Biochemist: The target is a transcriptional regulator from Flavobacterium, possibly just one domain of it: MSPLSHFYAKAATDDLNPSHMSLYLALFQTWSINRCQNPISIYRDDIMQLSKIASPATYHKCIKELHNKGYIKYQPSFNPFKSSQVDILIRKTK

The starting nanobody, numbered sequentially along the chain, is: DVQLVESGGGLVQPGGSLRLSCAASESILGIFSMAWYRQGPGEQRELVAVINTRGRTIYADSVKGRFTISRDNAKNMVYLLMSNLRPEDTAVYYCNRGENPPWGQGTQVTVSS

Modelled complex:
Amino acid sequence: MSPLSHFYAKAATDDLNPSHMSLYLALFQTWSINRCQNPISIYRDDIMQLSKIASPATYHKCIKELHNKGYIKYQPSFNPFKSSQVDILIRKTK
Amino acid sequence: DVQLVESGGGLVQPGGSLRLSCAASESILGIFSMAWYRQGPGEQRELVAVINTRGRTIYADSVKGRFTISRDNAKNMVYLLMSNLRPEDTAVYYCNRGENPPWGQGTQVTVSS
């Protein structure tokens, strides 16, 4: 089952808004370009542009919530010069 | 697959200049920030410069005022103009989309009298 299918199955019961959805899709696309390999190295501005999230505050909130709810593993960088790391998490269900 | 090929390195005297080039195999540079890294002898790879999709740049303190990163998305190219080179700039230089393996072969810059 693809990570996208796992995402939507889990998201059906989680309290997610359109910003979470667009953010996950941007991360999923970046992961796909990275040959479906974890971790991906990302810059906030790239992901904000791809996800159409205009506010850094909204981005920060949404990415933390995706992490806390088990959709991704997010390892932020303290330094805007450096990239952050993200794992797309895949949960197999029977 | 996206491949990145570095070129333009060489032997240069202190105070000299070089322009490095990074060619992408596909037209993806318009949607990603691009960066130059370098690895000196016995050192870890370090980030040198970043340019975002809108042309905003950030530099390591050690190269501010001497190096200029630029991009030409129409040609799928990223550049690093290095001026006033010093022996401590001697390294293999790499370009990438952040720290996403695999890394290219890099291009050697040697600053020596």

Structural biologist: All structures and outcomes here are computed, not measured, with each predicted complex scored at its interface.

Biochemist: What does Pro101Asn do in the binder's CDR3?

Structural biologist: Predicted binding is weaker. Like the proline, Asn101 only grazes the target's Asn34. The neighbouring Asn100 trades its packing and backbone hydrogen bond at the target's Ser41 for a different Ser41 hydrogen bond and contact with Pro39, suggesting that the loop shifts.

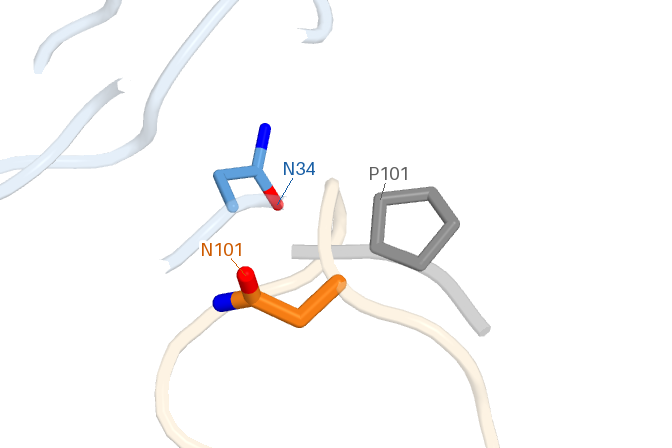
Pro101Asn beside the target's Asn34, with the old side chain gray, the new one orange and target residues blue. These views use one predicted model apiece and draw its polar contacts as dashes; some don't hold up in repeat predictions, and the text doesn't count them.

Biochemist: And Phe32Leu, in CDR1?

Structural biologist: It is far inferior by the score. Phe32 rests against the target's Ile33, and with leucine the binder cannot be placed reliably. Hydrophobicity without the broad ring may not be enough.

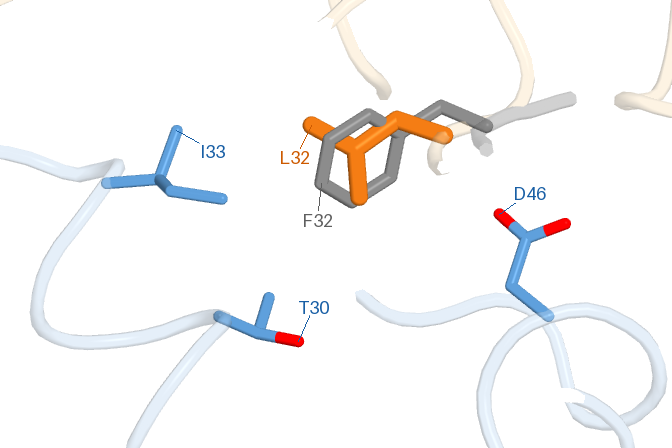
Phe32Leu with the target's Thr30, Ile33 and Asp46.

Biochemist: How about Val50Tyr + Asn100Tyr?

Structural biologist: Predicted binding is much weaker, with no dependable pose. In the template, still the starting design, CDR2's Val50 packs against the target's Tyr43 and Phe81, while Asn100 lies against Asn34 and hydrogen-bonds to the Ser41 backbone. Either new ring could cause crowding.

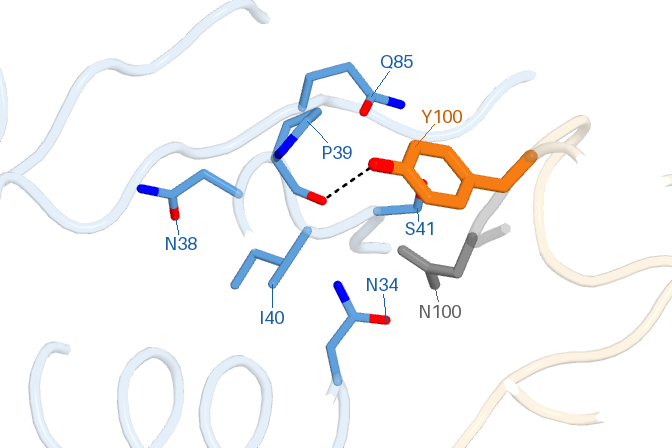
Asn100Tyr near the target's Asn34, Pro39 and Ser41.

Biochemist: What comes of Ser33His + Glu99Ser?

Structural biologist: The score puts it far below the template, and its placement is uncertain. Ser33 hydrogen-bonds to the target's Asp46 through both side chain and backbone, beside Tyr43; Glu99 bonds to Ser41 through its backbone. Histidine may be too bulky, but its effect isn't isolated.

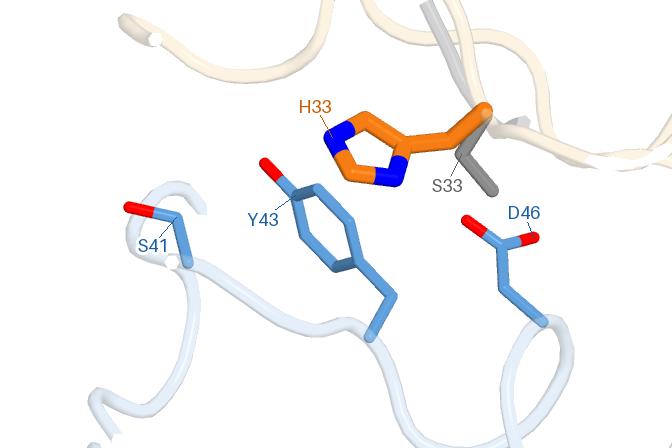
Ser33His with the target's Ser41, Tyr43 and Asp46.

Biochemist: What about Val50Thr?

Structural biologist: That weakens predicted binding. Valine's packing against the target's Tyr43 and Phe81 dwindles to a light touch. Threonine is similarly shaped, but its hydroxyl probably suits those aromatic rings less than a methyl does.

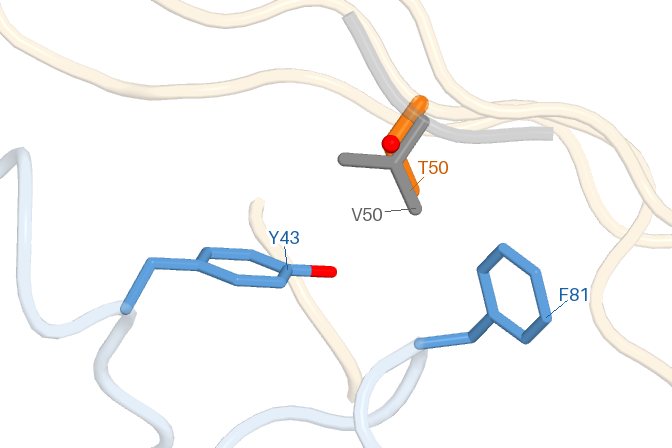
Val50Thr beside the target's Tyr43 and Phe81.

Biochemist: And Tyr59Val + Gly98Ser?

Structural biologist: This variant is inferior by the score and has no trustworthy pose. CDR2's Tyr59 only brushes the target's Phe81, and CDR3's Gly98 skims Ser41, Tyr43 and Ser83. Such light contacts don't explain the result.

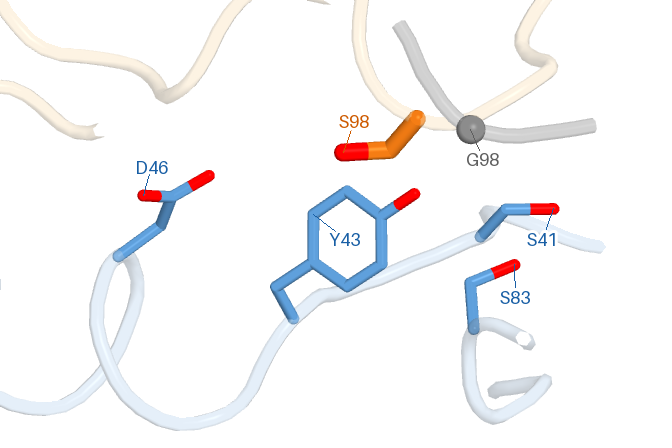
Gly98Ser near the target's Ser41, Tyr43 and Ser83.

Biochemist: How does Ser33Val + Ile58Leu fare?

Structural biologist: Predicted binding is far weaker, and the docking is unresolved. Valine removes the hydroxyl that bonds to the target's Asp46, while leucine reshapes a CDR2 side chain lying against Pro80 and Phe81. Either could contribute.

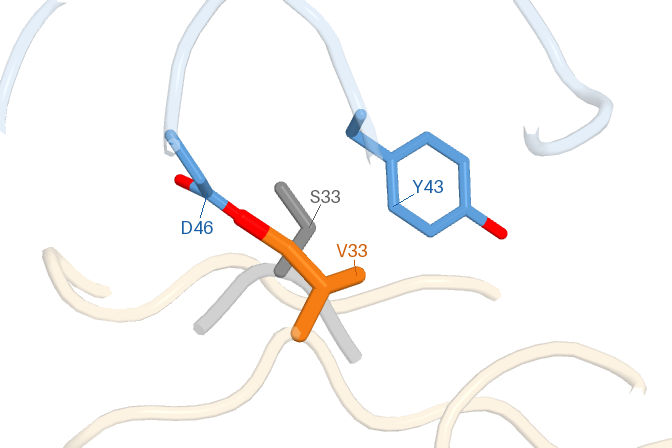
Ser33Val with the target's Tyr43 and Asp46.

Biochemist: What happens with Phe32Tyr + Ser33Thr?

Structural biologist: Predicted binding is stronger, so this becomes the template. Tyr32 keeps phenylalanine's contact with the target's Ile33, adds packing against Thr30, Asp46 and Leu50, and hydrogen-bonds to Thr30. Thr33 preserves serine's contacts, and the binder's Arg97 now meets the target's Ile33. The new contacts point toward tyrosine, though the edits come together.

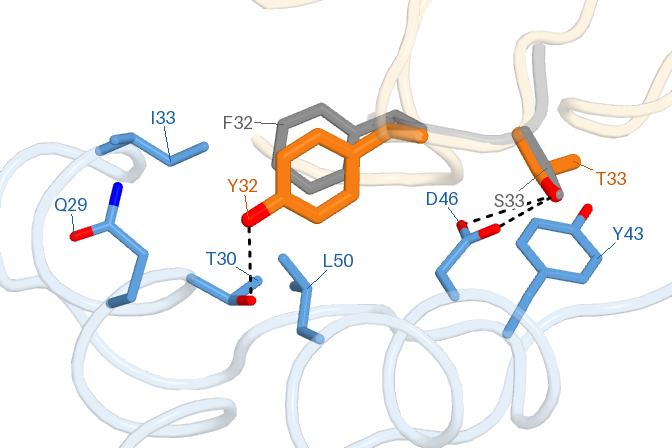
Phe32Tyr + Ser33Thr among the target's Thr30, Ile33, Tyr43, Asp46 and Leu50.

Biochemist: And Glu99Asn on that template?

Structural biologist: It is superior by the score and is carried forward. Asn99 keeps the backbone hydrogen bond to the target's Ser41, while the binder's Pro102 loses its packing against Arg35. A shorter, neutral side chain may sit more comfortably, but the contacts don't account for the gain.

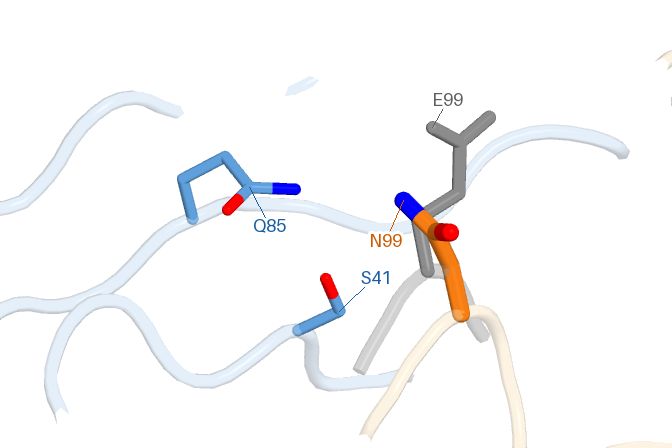
Glu99Asn near the target's Ser41 and Gln85.

Biochemist: What does Tyr32Ile + Gly98Ala give?

Structural biologist: Much weaker predicted binding, without a credible pose. Isoleucine lacks the ring and hydroxyl that engage the target's Thr30 and its neighbours. Alanine adds a methyl near the target's Ser41 and Tyr43, where room may be scarce. The two effects can't be separated.

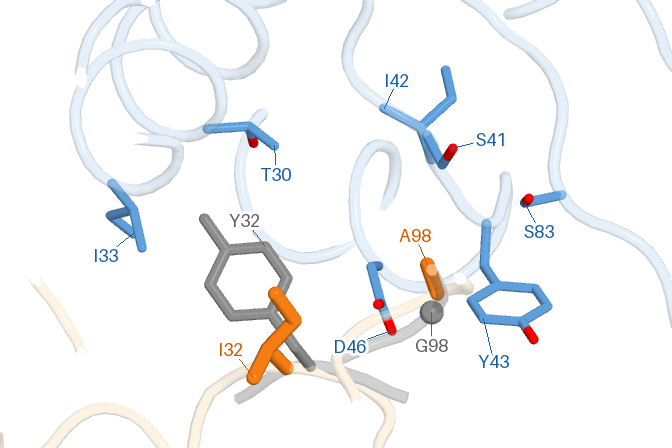
Tyr32Ile + Gly98Ala with the target's Thr30, Ile33, Ser41, Tyr43 and Asp46.

Biochemist: How about Pro102Leu, in CDR3?

Structural biologist: By the score, it is far inferior. Where proline grazes the target's Arg35, leucine packs against Asn34 and Arg35, and the binder's Asn100 gains a backbone hydrogen bond to Ser41. But the binder's Ile58 and Ala60 lose their packing against the target's Pro80 and Phe81, respectively. The local gain may tilt the nanobody off that patch.

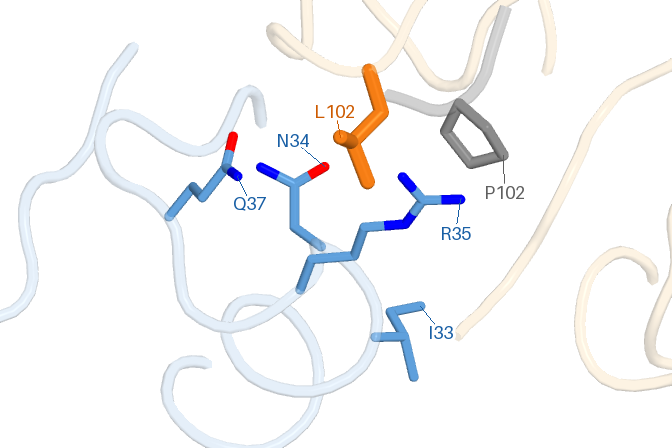
Pro102Leu near the target's Asn34 and Arg35.

Biochemist: And Arg56Glu, in CDR2?

Structural biologist: Predicted binding comes out weaker. Arg56 forms a salt bridge with the target's Asp45; glutamate, sharing that residue's charge, finds no stable partner. The binder's Arg54 takes over the bridge, and Ile28 and Pro102 gain contacts, but Val50, Ile58 and Ala60 lose packing at the target's Tyr43, Pro80 and Phe81.

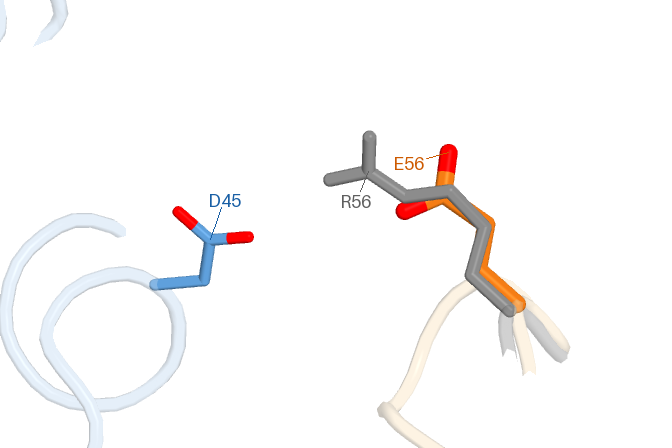
Arg56Glu with the target's Asp45.

Biochemist: What about Thr33Val + Arg56Lys?

Structural biologist: It scores far below the template, and no convincing pose emerges. Valine cannot make threonine's side-chain hydrogen bond to the target's Asp46. Lysine stays positive but may not match arginine's reach toward Asp45. Neither can be blamed alone.

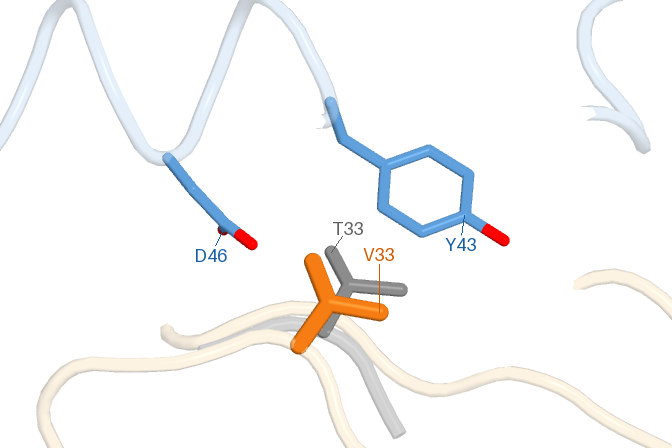
Thr33Val beside the target's Tyr43 and Asp46.

Biochemist: How does Thr53Ser + Pro101Asn turn out?

Structural biologist: Predicted binding strengthens, making this the template. In CDR2, Ser53 retains threonine's hydrogen bond to the target's Gln49. Asn101 goes beyond proline's glancing contact, packing against the target's Asn34 and Arg35 and bonding to Asn34 through its backbone, although the binder's Val50 loses its packing with Tyr43. Pro101Asn alone is inferior in the starting design, so any benefit seems to depend on Ser53 or the edits already adopted.

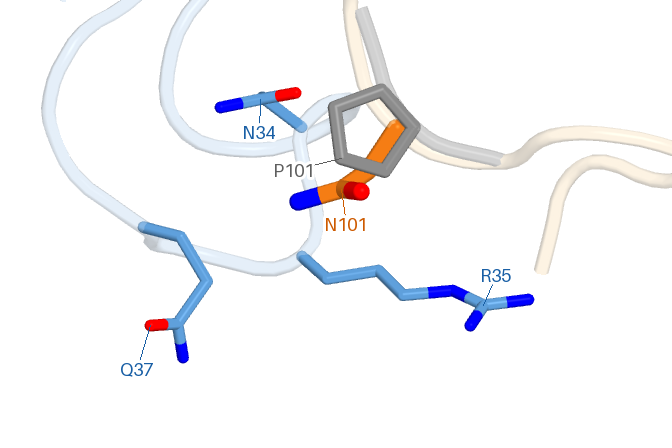
Pro101Asn with the target's Asn34, Arg35 and Gln37.

Biochemist: What does Tyr32Ser do?

Structural biologist: It makes predicted binding much weaker. Tyrosine's packing and its hydrogen bond to the target's Thr30 give way to a faint contact with Asp46. The binder's Ser53 and Arg56 also lose their links to Gln49 and Asp45, suggesting that the ring helps seat CDR2 as well.

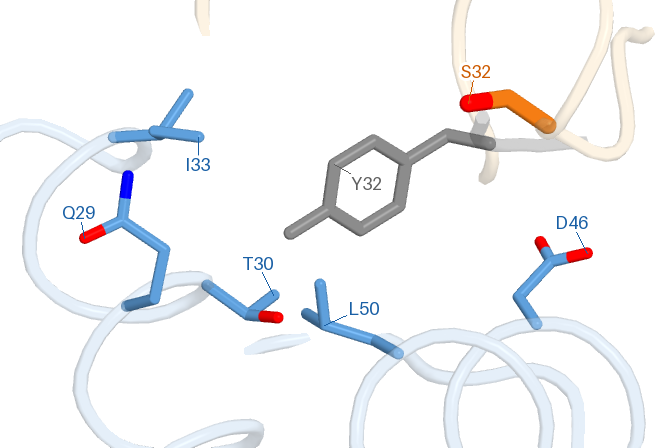
Tyr32Ser among the target's Thr30, Ile33, Asp46 and Leu50.

Biochemist: And Thr33Val by itself?

Structural biologist: The variant is inferior by the score. Valine packs against the target's Tyr43 and Asp46 and keeps the backbone hydrogen bond to Asp46, but the side-chain bond disappears. Since the shapes are so alike, the missing hydroxyl is the likely cause.

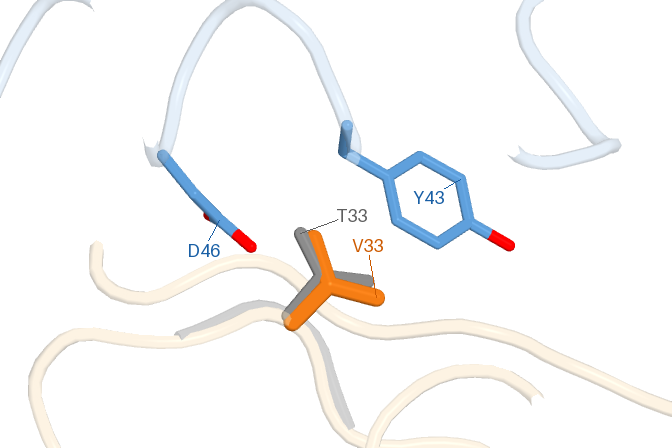
Thr33Val next to the target's Tyr43 and Asp46.

Biochemist: Which design is best overall?

Structural biologist: The one carrying Phe32Tyr + Ser33Thr + Thr53Ser + Glu99Asn + Pro101Asn. It is far superior to the start by the score, and its interface is predicted with confidence.

Its sequence is: DVQLVESGGGLVQPGGSLRLSCAASESILGIYTMAWYRQGPGEQRELVAVINSRGRTIYADSVKGRFTISRDNAKNMVYLLMSNLRPEDTAVYYCNRGNNNPWGQGTQVTVSS

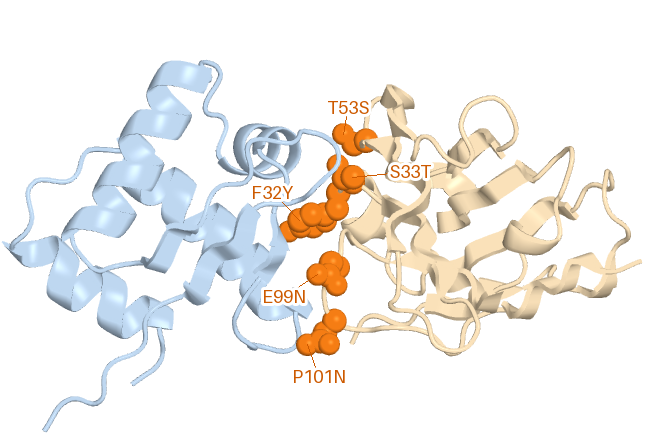
The whole final complex, with the target pale blue, the binder pale orange and side chains that differ from the start as orange spheres.

Biochemist: What does this target want from a binder?

Structural biologist: In CDR1, the predictions favor an aromatic ring at 32, preferably tyrosine, against the target's helical Thr30, Ile33, Asp46 and Leu50, and a small hydroxyl side chain at 33 for Asp46. In CDR2 they favor a hydroxyl at 53 for the target's Gln49 and arginine at 56 for Asp45. The binder's nonpolar Leu47, Val50, Ile58 and Ala60 cover the target's Phe81, with Ile58 also reaching Pro80. In CDR3, asparagines at 99 and 100 hydrogen-bond to the target's Ser41, and in this setting Asn101 engages Asn34 and Arg35.

The predictions argue against losing the ring at binder position 32 or the hydroxyl at 33, and against threonine at 50, a negative charge at 56 or leucine at 102. Keeping Gly98 is prudent, though its replacements appear only in pairs. Above all, they disfavor new contacts that come at the cost of packing on the target's Pro80 and Phe81.